Designing a helical minibinder against a WYL domain-containing protein

This site on a WYL domain-containing protein from Thermoleophilia poses a problem of mixed chemistry. Tryptophan, leucine and methionine side chains lie among arginines and acidic residues, so a binder must cover greasy surface while accommodating the charges around it.

Target sequence: MTVHAPAETVRGRIPVTWGSVEPIDSERCEYRTGDDDLDWLALRVAMLDADFDVHEPPELLDRLRALAGRVARAVDVE

Starting binder, 84 residues: PPSEEDRRRVVRRGSEIAERAARELREIAREYRGEEAREKLFKAHHRSFMEFERLMEENPDFKSDVIAAAEAAVVVYLVLLAKQ

Folding the sequences together gives this model.
């Protein structure tokens, strides 16, 4: 997935054991993981506190969409 | 083979982690604002997330139960982060 933050910023937010972070340019990086547990991966990605683009798999997008819906409803009810 | 007694223990432990995490995050959101709050919220949430990961590693038969507890903590974290 592509993260819209410098690689150094992202590496400071996630442990090295969660995958690899490689710079694309000074403002973006590529985060890669071999983790097959998509429910857990969605929760990890939520920690990034940066904009990101998920390219695959479609199931991860569905998990993130569900999580975003829960957060949005919790904030809106406030 | 996984037992119901072991599942109840894991679920209780996950709930305890999530409740403590929620208390810590709410305390931070009351005391701090802006970027300082974001940094402190992240550090506290990260510590709790590592506890969930350890619990899941120690109890692989009950991974889904641990993930459910962790999600509750993530929702609290994201709600408080959004209010900063």

At the start, the binder's second helix lies against target Trp18, Trp40 and Met47, while its third runs from target Asp37 past Leu43 to Val75. Each design makes replacements in the current lead, meaning the best design so far. All structures and outcomes here are computed predictions, judged at the interface, and none is measured.

Design 1. The model suggests that R38E with F49H leaves affinity lower than before. In the starting binder, Arg38 on helix 2 forms a salt bridge with target Asp49, and Phe49 nestles among target Trp18, Trp40, Leu43, Arg44 and Met47. The new design cannot be placed reliably. Charge repulsion and a polar ring in a greasy pocket are both plausible causes.

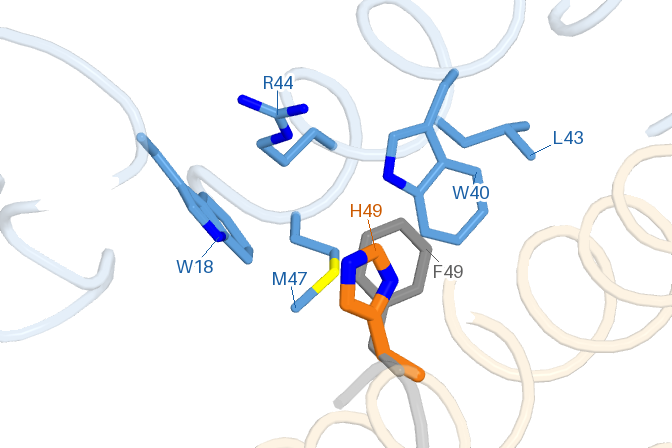
F49H among target Trp18, Trp40, Leu43, Arg44 and Met47, with the old side chain gray, the new one orange and target residues blue. Each close-up shows one of several predicted models, with close polar atoms joined by dashes; only those that persist from model to model count as bonds in the text.

Design 2. For the binder carrying F52L and E53D, predicted association is on par with the current lead. Both original helix 2 residues rest against target Trp40. The smaller leucine only grazes it, while aspartate keeps contact and adds a hydrogen bond. The changes may offset each other or simply matter little, and neither is kept.

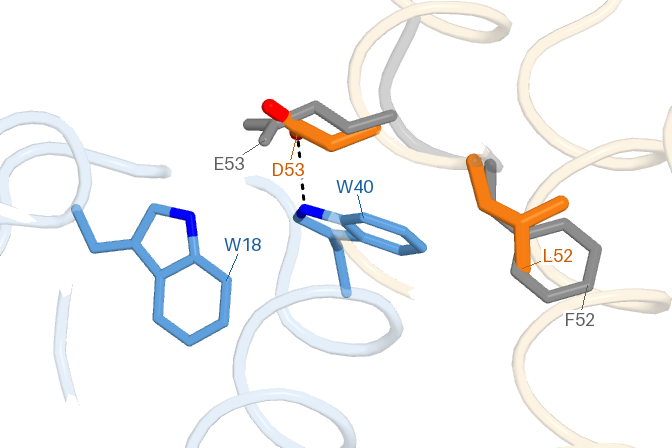
E53D and F52L beside target Trp18 and Trp40.

Design 3. The binder bearing M50A is expected to stick as well as the current lead, which stays in place. Binder Met50 leans on target Pro15 and Trp18, whereas alanine makes no lasting contact. That patch of packing therefore seems dispensable.

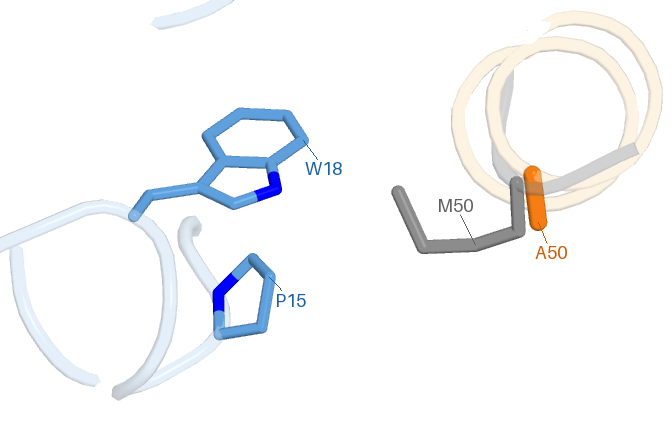
M50A near target Pro15 and Trp18.

Design 4. Under F49Y and Y77F, predicted affinity goes down. One replacement adds a hydroxyl to the ring lodged by the target's tryptophans, and the other removes one from the helix 3 ring against target Met47. Burying an unpartnered hydroxyl is generally costly, but with two changes and no dependable structure, the cause stays open.

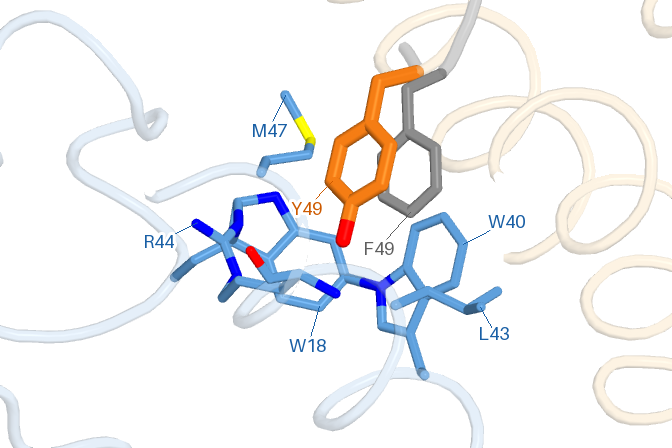
F49Y among target Trp18, Trp40, Leu43, Arg44 and Met47.

Design 5. Modelling suggests that R38L with H46Q lowers affinity. Leucine cannot reproduce binder Arg38's salt bridge to target Asp49, and glutamine replaces a helix 2 histidine that lies on target Met47. The new contacts are uncertain. Both designs lacking Arg38 fare worse, which hints that its charge matters, although neither isolates it.

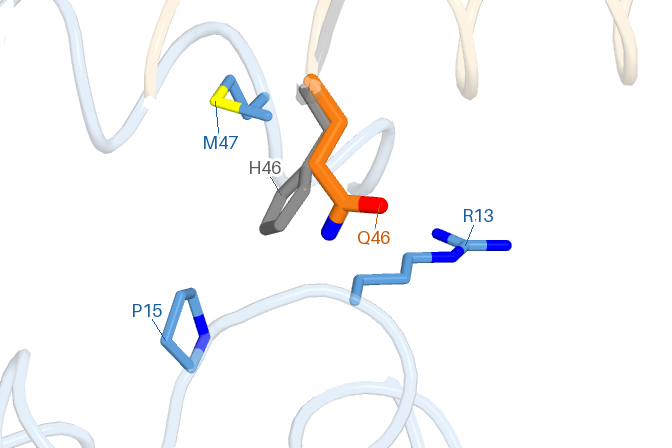
H46Q near target Arg13, Pro15 and Met47.

Design 6. With M56L, computed association matches that of the current lead. Leucine covers target Trp40 as methionine does, and binder Glu53 gains a hydrogen bond to the same tryptophan. Either nonpolar side chain appears adequate on this part of helix 2, and methionine stays.

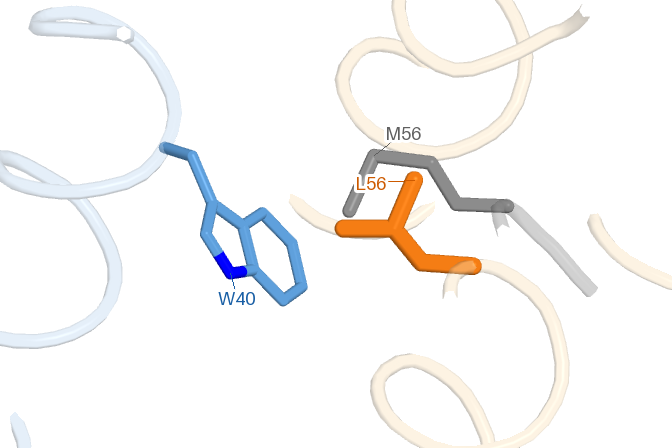
M56L beside target Trp40.

Design 7. The binder bearing E53G is predicted to hold the target about as well as the current lead. Glutamate lies against target Trp40, which glycine hardly reaches. The side chain apparently contributes little in this setting, and the starting binder remains the lead.

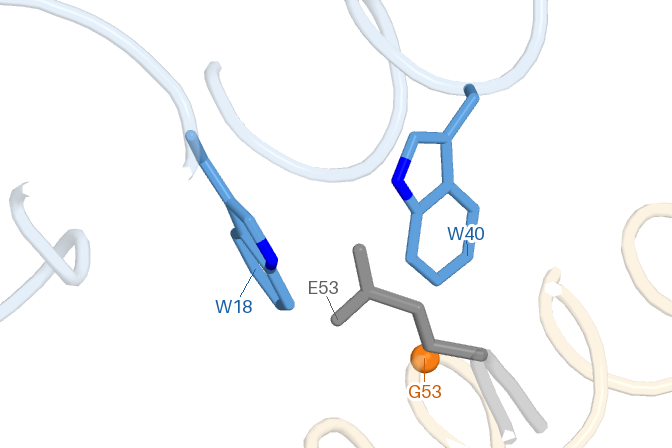
E53G near target Trp18 and Trp40.

Design 8. Under F42D and E71M, predicted affinity falls sharply. In the lead, binder Phe42 covers target Arg13 and Met47, while Glu71 on helix 3 touches target Leu43 and pairs with Arg70. No trustworthy arrangement emerges for the new design. Putting a charge against methionine and removing a salt bridge could each be costly.

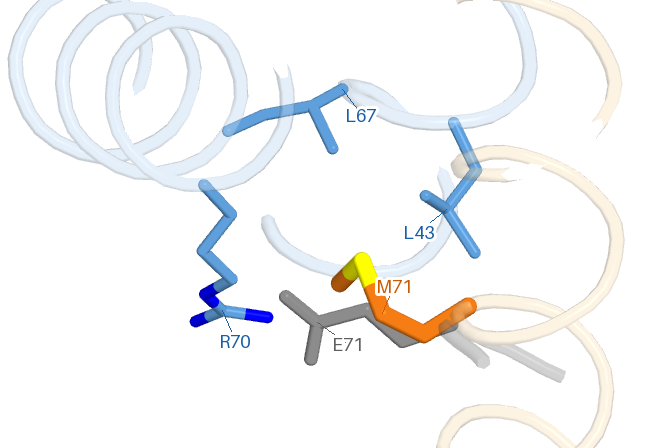
E71M near target Leu43, Leu67 and Arg70.

Design 9. The model suggests that V79A leaves affinity higher than before. Near the end of helix 3, valine touches only target Val75, but alanine meets Ala74, Val75 and Glu78. Target Glu78 also gains a salt bridge from binder Arg26, contact with Leu80, and a hydrogen bond to its backbone from Lys83. The smaller side chain probably lets this end settle closer, and the design becomes the current lead.

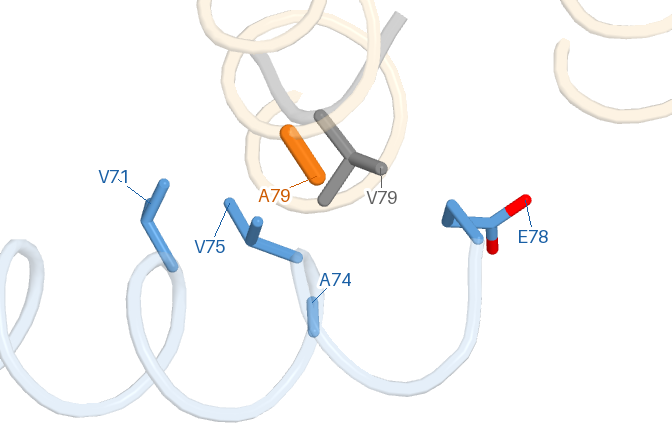
V79A beside target Val71, Ala74, Val75 and Glu78.

Design 10. For the binder carrying K83R, predicted association is disfavored relative to the current lead. Lysine lies along target Val75 and Glu78 and hydrogen-bonds to the latter's backbone, whereas arginine merely brushes Ala74 and Val75. The binder's Arg26 salt bridge and some Ala79 packing also disappear. Since charge is conserved, arginine's bulkier tip is the likely difficulty.

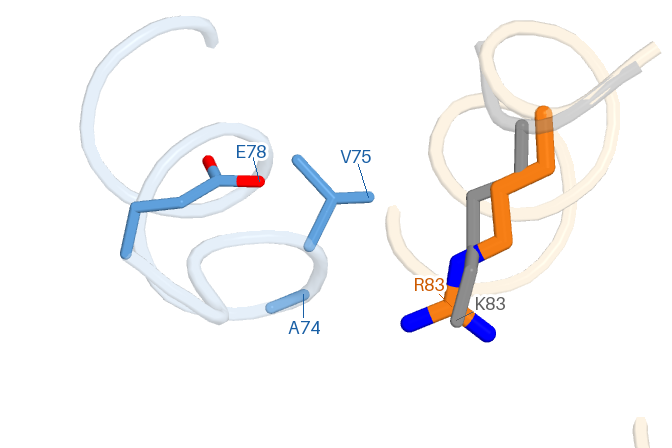
K83R near target Ala74, Val75 and Glu78.

Design 11. The binder bearing E53K and L81F is expected to stick far worse than the current lead. In that lead, binder Glu53 touches target Trp40, hydrogen-bonds to Trp18 and pairs with Arg44. Lysine only rests on the tryptophans. On helix 3, phenylalanine presses on target Asp49, which leucine just grazes, and the salt bridges from binder Arg26 and Arg38 vanish. Given the earlier tolerance of glycine at position 53, repulsion from target Arg44 or crowding by the ring seems likelier than loss of the acid alone.

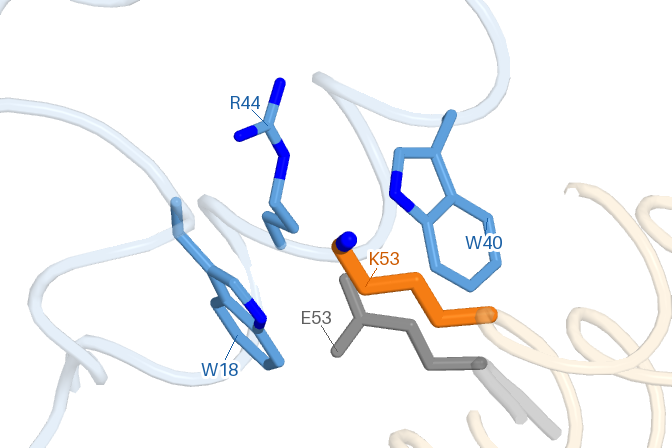
E53K beside target Trp18, Trp40 and Arg44.

Design 12. Under H45V and F49M, predicted affinity goes up. Methionine reaches the same pocket residues as phenylalanine, while valine largely gives up histidine's contact with target Met47. Binder Tyr77 gains a hydrogen bond to the Met47 backbone, and binder His46 and Phe52 pick up target Pro15 and Trp40 respectively, though losses include binder Glu53's salt bridge. A flexible nonpolar chain may seat the helix better, but the credit cannot be divided. Both replacements join the lead.

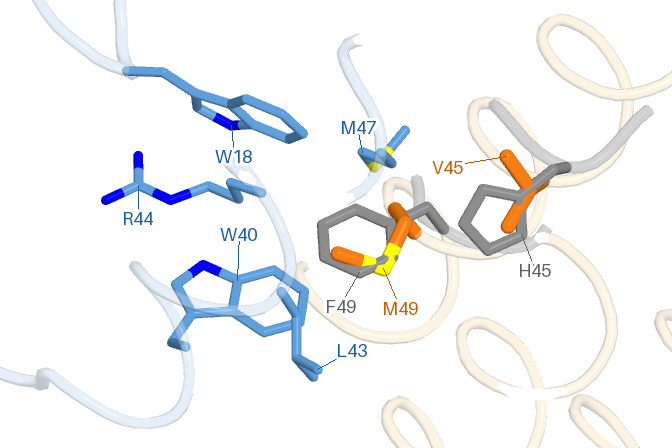
F49M and H45V with target Trp18, Trp40, Leu43, Arg44 and Met47.

Design 13. According to the model, V75E with K83Q leaves affinity lower than before. The binder's Val75, on helix 3, contacts target Arg70 and Val71. Glutamate forms a salt bridge with Arg70 and touches Leu67, but binder Glu71 loses its packing on both. Glutamine hydrogen-bonds to target Glu78 without lysine's backbone bonds, and binder Arg26 loses its salt bridge. The new ion pair apparently cannot repay these losses.

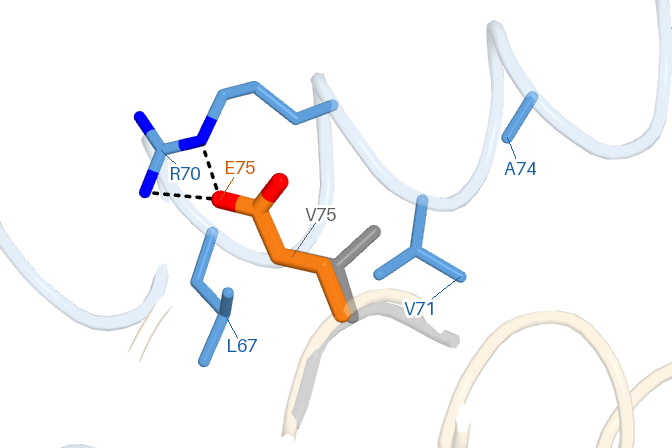
V75E near target Leu67, Arg70, Val71 and Ala74.

Design 14. For the binder carrying K43E, modelled association is level with the current lead. Neither side chain at this helix 2 position makes sustained contact with the target, which probably explains why reversing the charge matters so little. Lysine stays.

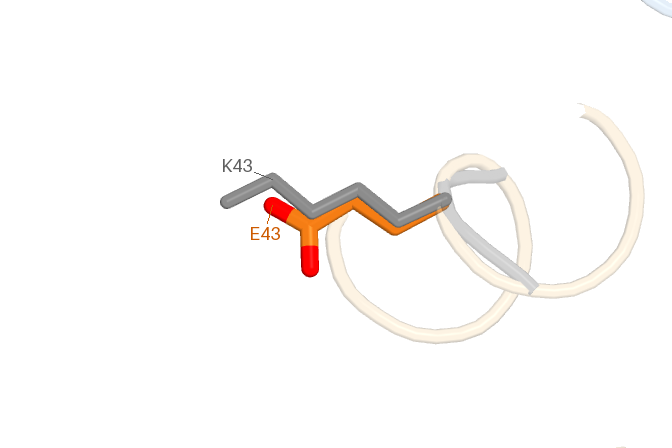
K43E on the binder, with no target residue close enough to draw.

Design 15. The binder bearing H46L and S48A is predicted to stick better than the current lead. Leucine keeps histidine's contacts with target Pro15, Trp18 and Met47, and position 48 has no steady contact before or after. Target Asp37 gains packing from binder Ile67 but loses its salt bridge to Lys63. Leucine may suit its nonpolar neighbors better, and alanine may stabilize helix 2, but neither is tested alone. Both are kept.

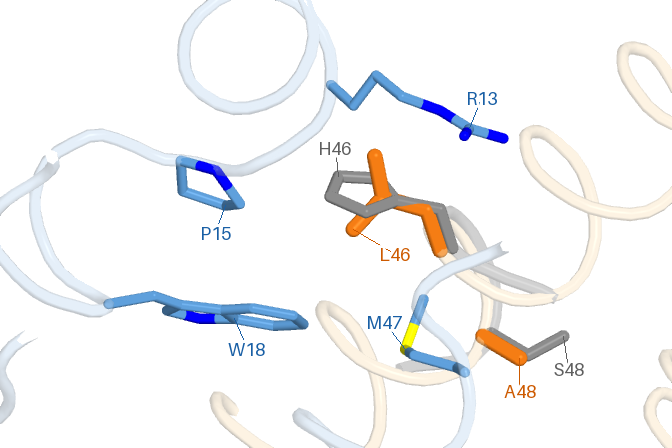
H46L and S48A with target Arg13, Pro15, Trp18 and Met47.

Design 16. Under F42R, computed affinity drops. Phenylalanine spans target Arg13 and Met47, whereas arginine loses Met47 and brings its positive charge close to Arg13. Farther away, the binder's Arg26 salt bridge and some Ala79 packing are lost. Together with the earlier design containing F42D, this suggests that the position prefers a nonpolar group to either charge.

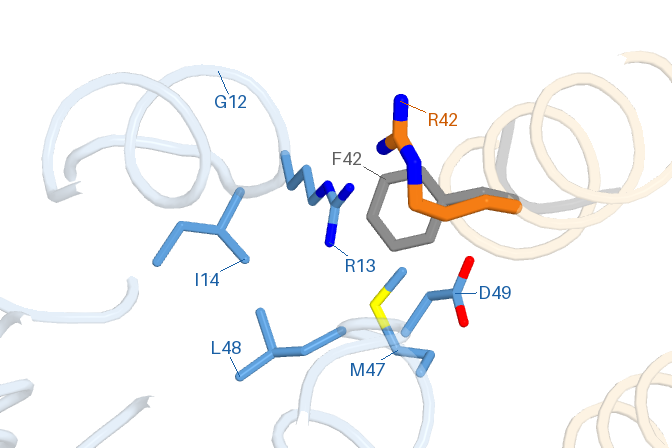
F42R near target Arg13, Ile14, Met47 and Asp49.

The best overall is design 15, which carries H45V, H46L, S48A, F49M and V79A. It is predicted to bind far better than the starting binder, and its interface is modelled with confidence.

Final sequence: PPSEEDRRRVVRRGSEIAERAARELREIAREYRGEEAREKLFKAVLRAMMEFERLMEENPDFKSDVIAAAEAAVVVYLALLAKQ

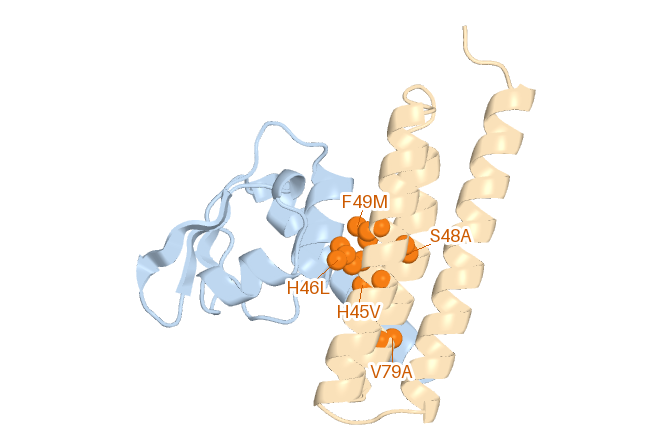
The final complex, with the target pale blue, the binder pale orange and side chains that differ from the start as orange spheres.

The predictions favor a nonpolar face on binder helix 2: Phe42 over target Arg13 and Met47, Leu46 against Pro15 and Trp18, and Met49 in the tryptophan-lined pocket, accompanied by Val45 and Ala48. Designs that introduce polar or charged groups at 42, 46 or 49 fare worse, though most carry a second replacement. Binder positions 43, 50, 52 and 56 tolerate the changes tried, and 53 accepts aspartate or glycine.

On helix 3, the favored design keeps Tyr77 on target Met47, nonpolar Val74, Val75 and Leu78 against the target's helices, and a small residue at 79. Around this core, the predictions favor binder Arg38 paired with target Asp49, Glu71 with target Arg70, and Arg26 with target Glu78, whose backbone is held by binder Lys83. They argue against disturbing those pairs, substituting arginine at 83, or combining a positive charge at 53 with a bulky ring at 81.